# Nanobody substitutions against a GH146 domain-containing protein

The target was a glycoside hydrolase GH146 substrate-binding domain-containing protein from Planctomycetota.

Target sequence, possibly a single domain: MTLEQWQTREKQLAEEIAREKELKARTVDEVHIGREQNERDHNLKGENTASGDFGNRRWRHADNGGWFAFDLKVLPDQPQELLVTYWGSDGGNRVFDILIDGVKLTTQRLQNNKPEVFYDQSYPLPEDMTKGKSKVTVRFQAQTRDATAGGIFGLRILKAAGK

Starting nanobody, numbered sequentially along the chain: QVQLQESGGGLVQAGGSLRLSCAASGRISSSGSTGWFRQAPGKEREFVAAIDYGGSKTKYVDSVKGRFTISRDNSKNTVYLEMNSLKPEDTAVYYCGAIGSPYGLPVRPSEYEYWGQGTQVTVSS

Structure prediction before any mutation:
Amino acid sequence: MTLEQWQTREKQLAEEIAREKELKARTVDEVHIGREQNERDHNLKGENTASGDFGNRRWRHADNGGWFAFDLKVLPDQPQELLVTYWGSDGGNRVFDILIDGVKLTTQRLQNNKPEVFYDQSYPLPEDMTKGKSKVTVRFQAQTRDATAGGIFGLRILKAAGK
Amino acid sequence: QVQLQESGGGLVQAGGSLRLSCAASGRISSSGSTGWFRQAPGKEREFVAAIDYGGSKTKYVDSVKGRFTISRDNSKNTVYLEMNSLKPEDTAVYYCGAIGSPYGLPVRPSEYEYWGQGTQVTVSS
């Protein structure tokens, strides 16, 4: 490893540590995916859903048109976002809707979006989805009978990033 | 993105052997699986065998267990299907498929993201 490679690696590590500290400070709630007690505490429900290990992380998906859902705390009076962690080489027929209290937030497709890395995807939550609420149900729903929802490796509600 | 090319098909007498190769070009996912599928005329593409990137996990359809062996050589970016004791009912176009998803060894064609063009295997009686 050259000195230049070392310096680049150290900069990347420092940036990741700073990012995680910032995310932790903004976290309203977090589901520890694949951690049985924590998933139960967030009222895990689903159909055709499973969890497992990869890359020192745990995942959850639902195949064959399945789904899974969690309850997460939200704040009733400020902008928030949903943060989901994916594996960047994930693919196949992985097209799913993300619903908040039964209302579609977005459709996500996993199709080799960021090869060979885990990545976070942020989804702003419209104010009317959280206003006056202390909790929402977040559901990942495979779009068709042949589709799979997820895998996800992390799930958080965050206060919106500062201006 | 991955491009797959099958080779090694041909005409063989019942009881014979063939070795199929699936050569990949482009970036291979370390989380992925490669599978062999086959399609006879008028039938759906069906699962034959799959192997994970590390080569330690394999899966076979029951009708080929003990006769077919899937393996891989990551230095050559290639997955093999060694087919022994071939029967006329093994006659089909054989396809390899690949996916980057780390969730086991899928058996449904719809789960595979990349496909080769296929190689014909014909087993005469």

Every structure and binding outcome here came from computation, not experiment.

## Round 1: E111->K

With E111->K in the binder's CDR3, predicted binding was improved. The glutamate had only grazed target G92, whereas lysine formed a salt bridge with target D63 and a hydrogen bond to T148. A positive charge probably suited this acidic loop better, although binder Y103 lost its hydrogen bond to the target's G151 backbone. K111 entered the parent sequence.

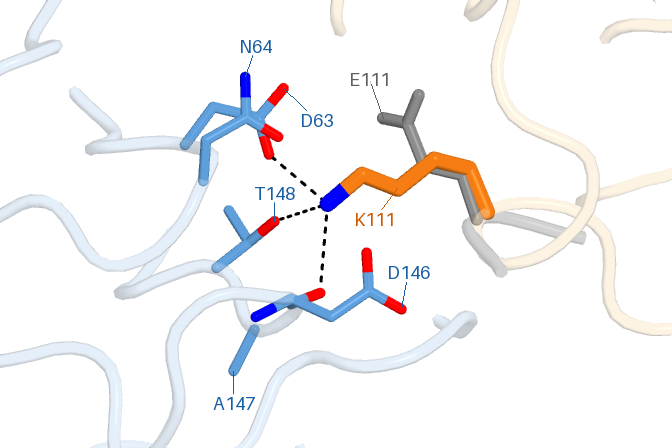
E111->K near target D63, D146 and T148, with the old side chain gray, the new one orange and target residues blue. Only one of the repeated predictions is pictured each time, with dashes for its possible hydrogen bonds; the discussion ignores those that don't recur across predictions.

## Round 2: I99->N

I99->N, also in CDR3, gave a predicted gain. Isoleucine had made marginal contact with target G91, and asparagine made no lasting contact, but binder E113 now settled against G91. The benefit may have been indirect, through a rearrangement of the loop. N99 was carried forward.

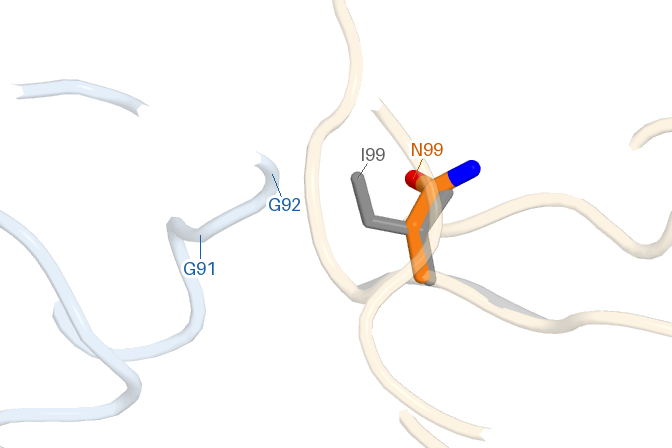
I99->N beside target G91 and G92.

## Round 3: Y103->S

Computed binding went down sharply with Y103->S. This CDR3 tyrosine had rested against target W59, H61, D90, R94, G151 and F153 and hydrogen-bonded to D90. Serine kept contact with W59 and bonded to H61 and R94, while binder S101 lost its bond to the target's G91 backbone. Small polar contacts apparently could not replace the ring's broad packing, and Y103 stayed.

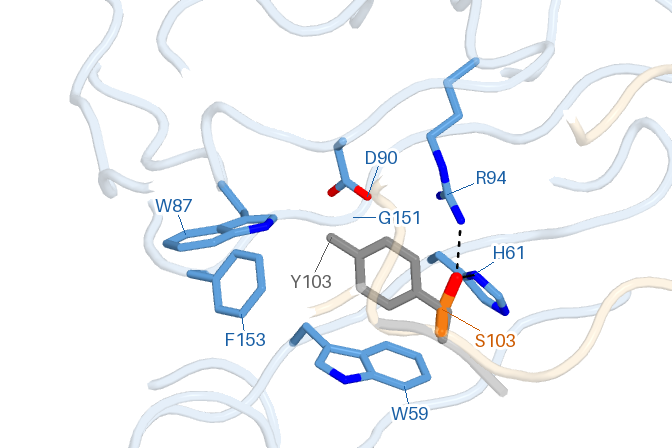
Y103->S among target W59, H61, D90, R94 and F153.

## Round 4: Y103->G

Y103->G produced a large predicted loss. Glycine had no side chain to supply the tyrosine's packing or its hydrogen bond to target D90, and it may also have loosened the loop. The variant could not be placed reliably on the target and was dropped.

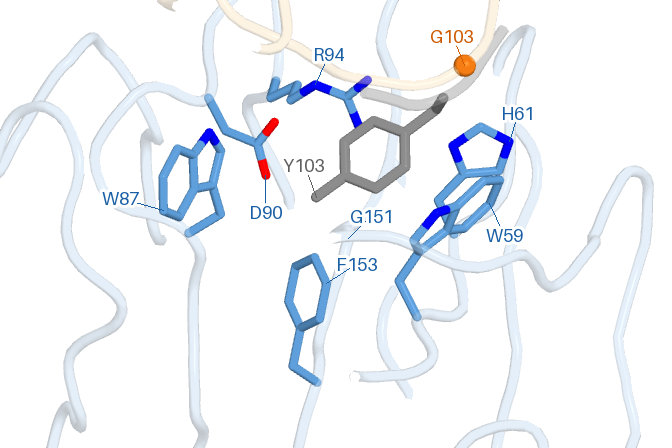
Y103->G with target W59, H61, D90, R94 and F153.

## Round 5: S56->D

After S56->D in CDR2, predicted binding was essentially unchanged. Neither serine nor aspartate made persistent contact with the target, so the added charge seemingly had nothing to act on. The parent sequence kept S56.

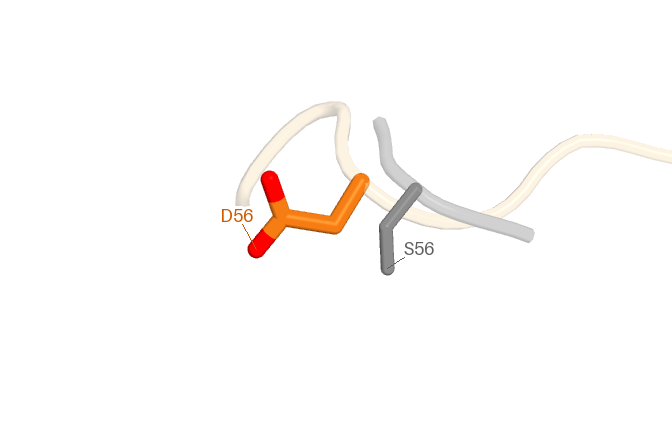
S56->D, with no target residue close enough to draw.

## Round 6: P102->Q

Predicted binding was much weaker with P102->Q in CDR3. Proline had lain against the aromatic rings of target F54 and W87, and the glutamine variant had no dependable bound structure. Proline offers a compact nonpolar surface and restricts the backbone, and losing either could have mattered. P102 was retained.

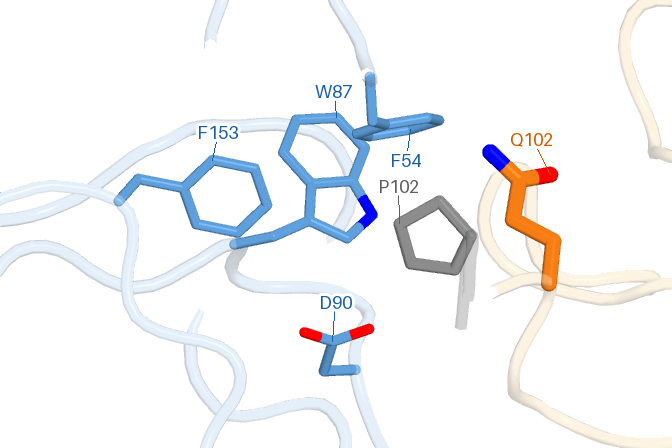
P102->Q near target F54, W87 and F153.

## Round 7: S101->N

S101->N reduced predicted binding. The CDR3 serine had hydrogen-bonded to target D90, R94 and the G91 backbone, but asparagine kept only the G91 bond. Binder Y103 regained its bond to the target's G151 backbone, which did not compensate. The longer amide probably fitted this polar site less well than a short hydroxyl, and serine remained.

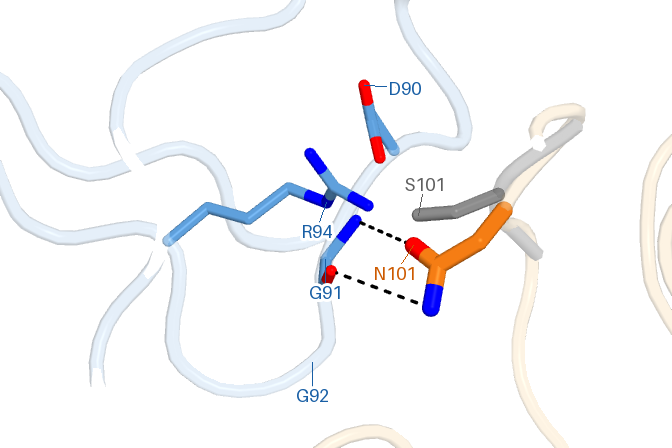
S101->N beside target D90, G91 and R94.

## Round 8: Y103->W

Y103->W brought a steep predicted loss. The variant's placement was uncertain, so its contacts could not explain the result. Tryptophan is bulkier than tyrosine and lacks the hydroxyl, so it may have crowded the site or forfeited the bond to target D90. Aromatic character alone did not appear sufficient, and the substitution was discarded.

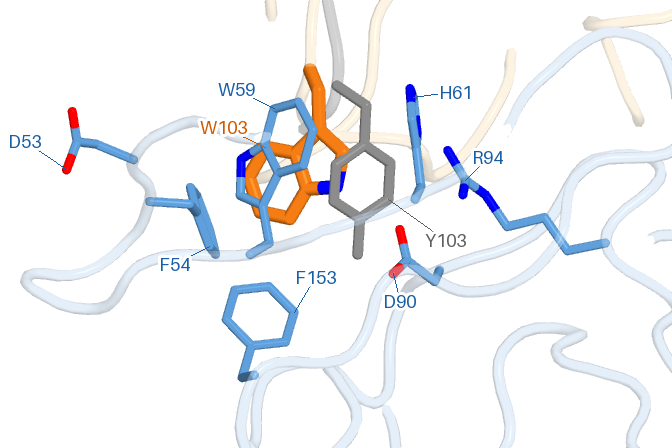
Y103->W among target F54, W59, H61, D90, R94 and F153.

## Round 9: E113->D

Computed binding went up with E113->D in CDR3. Aspartate preserved the glutamate's packing against target G91 and added a hydrogen bond to the G92 backbone. Binder R108 also gained a salt bridge with target D63, and binder K111 now leaned on G92 and bonded to its backbone.

Because the charge was the same, the gain probably came from geometry. Glycines leave their backbone accessible, and the shorter side chain seemed to meet it at a better distance. D113 joined K111 and N99 in the parent sequence.

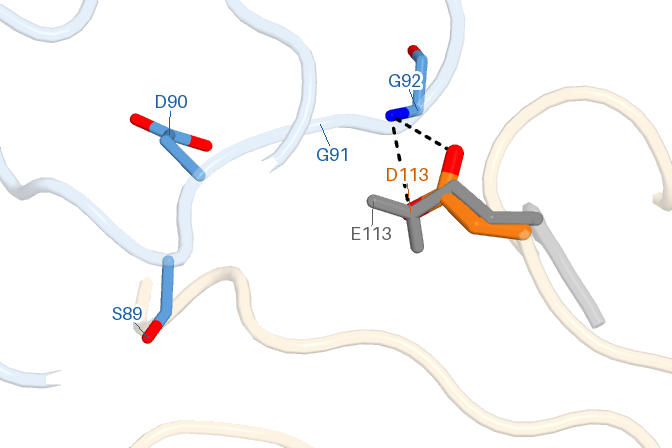
E113->D alongside target G91 and G92.

## Round 10: K111->L

With K111->L, predicted binding was weaker. Lysine had paired with target D63, packed against G92, and hydrogen-bonded to T148 and the backbones of G92 and D146. Leucine merely skimmed target G92, N93 and T148, although a backbone hydrogen bond appeared between binder S110 and target N93. This site seemed to reward a charged hydrogen-bond donor over a nonpolar group, and K111 was kept.

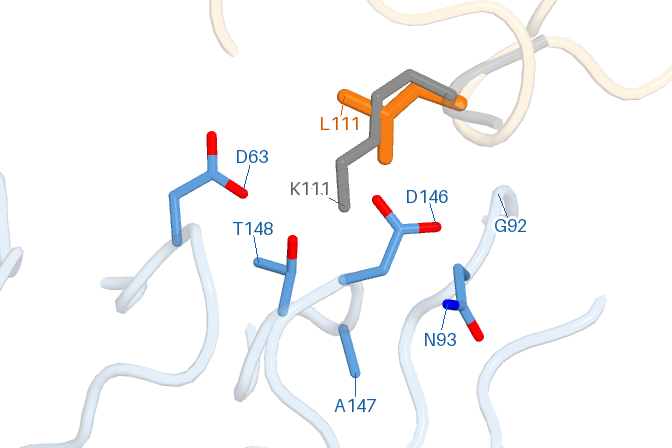
K111->L near target D63, G92, D146 and T148.

## Round 11: D113->A

D113->A caused a large drop in computed binding. Alanine gave up the packing on target G91 and the bond to the G92 backbone, leaving only faint contact with G92. Binder R108 lost its salt bridge with target D63, and binder K111 lost its hold on G92. The backbone bond between binder S110 and target N93 appeared again without rescuing the variant.

The same neighboring contacts had arrived with aspartate, suggesting that it helped organize this stretch of CDR3. D113 stayed.

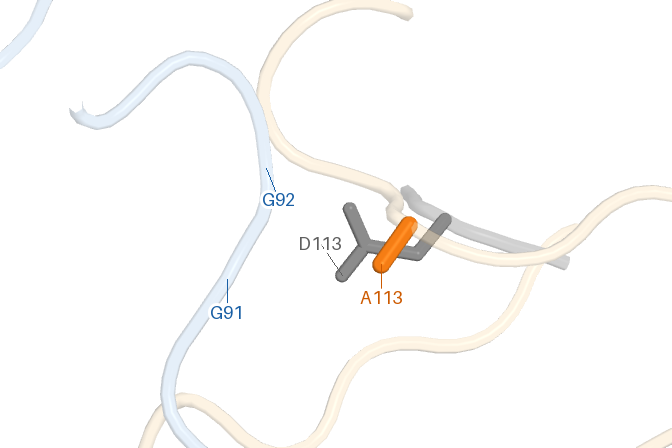
D113->A next to target G91 and G92.

## Round 12: P102->T

For P102->T, predicted binding was greatly reduced. Threonine is much closer to proline in size than glutamine is, yet it too gave no trustworthy complex. This suggested that proline's ring mattered, whether for contact with target F54 and W87 or for loop shape. The parent sequence was left as it was.

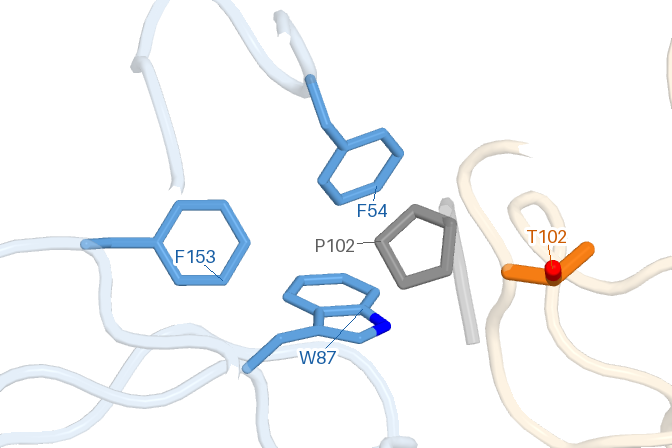
P102->T, with the variant laid onto the earlier design's pose, near target F54, W87 and F153.

## Round 13: Y103->S

Y103->S, now in the parent sequence containing D113, gave a predicted loss, less severe than in round 3. Of the tyrosine's broad packing, serine retained only target W59, and it bonded to R94 instead of D90. Binder S30 and S101 gained bonds to target E116 and R94, respectively, but binder S101 and K111 lost theirs to the G91 and G92 backbones. The ring again seemed hard to replace, and it was kept.

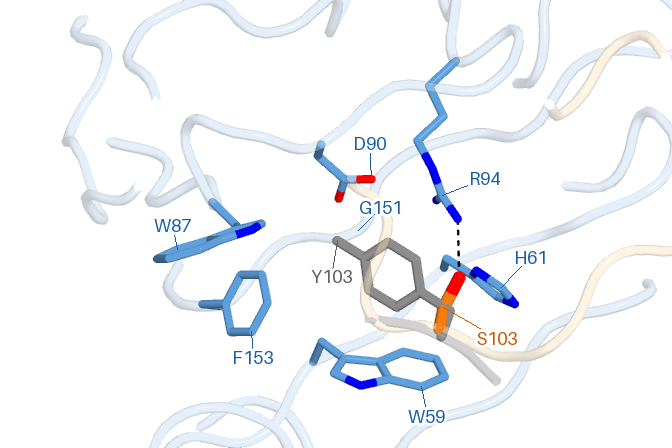
Y103->S surrounded by target W59, H61, D90, R94 and F153.

## Round 14: S31->L

Computed binding went down markedly with S31->L in CDR1. Serine had nestled against target F54 and W87 and hydrogen-bonded to W87, whereas leucine held no consistent contact. Binder K111 also lost its contacts with target G92, though binder S101 gained a bond to R94. Leucine often suits aromatic neighbors, but here it was probably too bulky, and it could not make the hydrogen bond. It was not adopted.

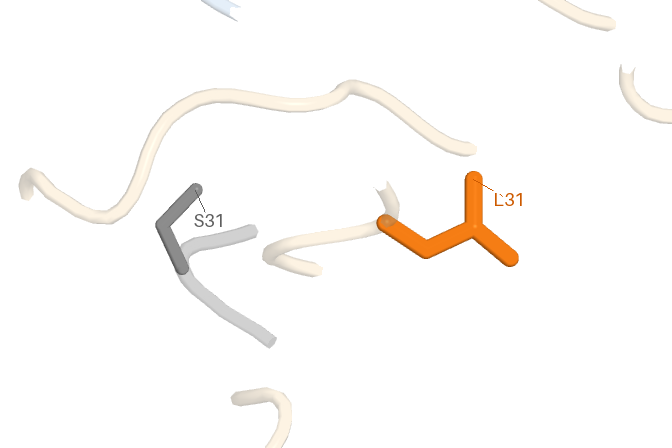
S31->L, with the old binder laid onto the new pose and no target residue close enough to draw.

## Round 15: S56->D

Tested on the updated parent sequence, S56->D again left predicted binding about level. Neither residue engaged the target in a sustained way, consistent with this CDR2 position lying outside the interface. Serine was retained.

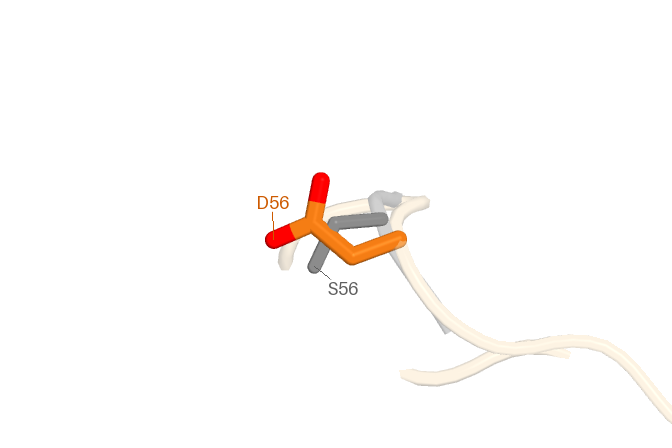
S56->D, with no target residue near enough to be shown.

## Round 16: S30->H

S30->H in CDR1 yielded no clear predicted gain or loss. Serine had been only loosely in touch with target E116, and histidine bonded to it through the binder's backbone. Such a bond needs no particular side chain, which may explain why the larger ring added little. S30 remained.

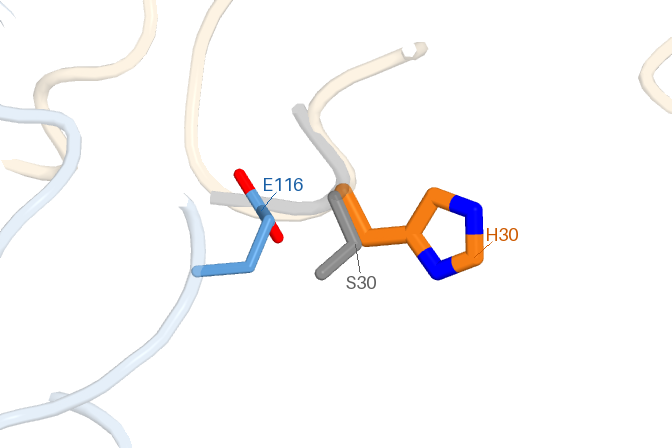
S30->H beside target E116.

## Round 17: S31->Q

Predicted binding was reduced by S31->Q. Glutamine still packed against target F54 and W87 but lacked serine's hydrogen bond to W87. Together with the larger loss for leucine, this suggested that the site preferred a small residue with a well-placed hydroxyl. The substitution was set aside.

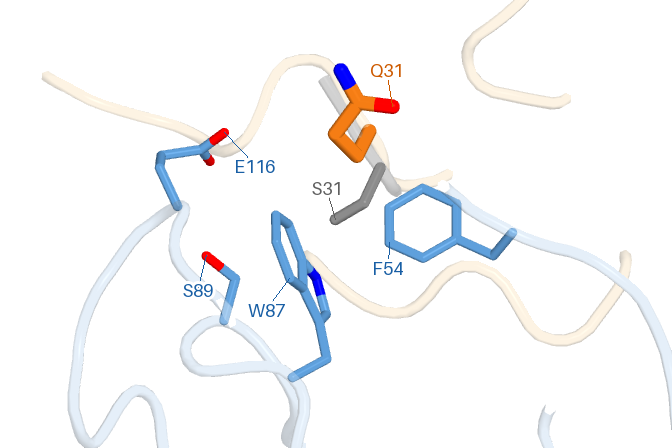
S31->Q near target F54, W87 and E116.

## The final design

The best design overall was the one from round 9, carrying I99->N + E111->K + E113->D. Its predicted binding was far stronger than that of the starting nanobody, and its interface was modelled with confidence.

Final sequence: QVQLQESGGGLVQAGGSLRLSCAASGRISSSGSTGWFRQAPGKEREFVAAIDYGGSKTKYVDSVKGRFTISRDNSKNTVYLEMNSLKPEDTAVYYCGANGSPYGLPVRPSKYDYWGQGTQVTVSS

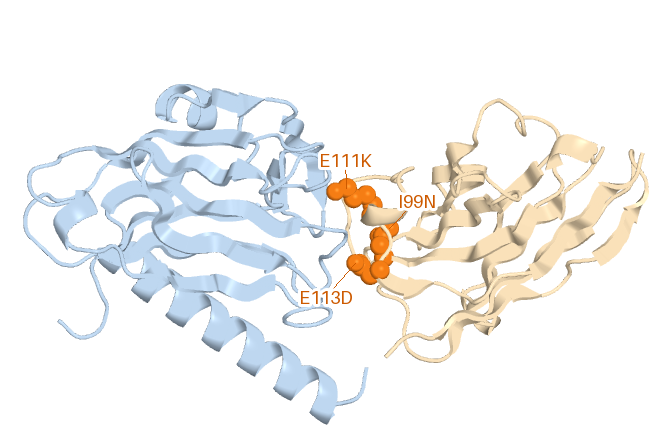
The final complex, with the target pale blue, the binder pale orange and the side chains that differ from the start as orange spheres.

## What the target wants from a binder

At the target's aromatic surface, the predictions favored a close fit: tyrosine at binder 103 against W59, H61, D90, R94 and F153, and proline at 102 and serine at 31 against F54 and W87. A short hydroxyl at binder 101 suited target D90 and the G91 backbone.

Along the target's loops, they favored positive charge near D63 and D146, supplied by binder K111 and the untested R108, and a short aspartate at binder 113 against G91 and G92. Asparagine was preferred to isoleucine at 99, probably for an indirect reason. Binder positions 30 and 56 tolerated the substitutions tried without benefit.

The predictions argued against shrinking or enlarging binder Y103, replacing P102, lengthening S31 or S101, putting glutamate or leucine at 111, and stripping the carboxylate from 113.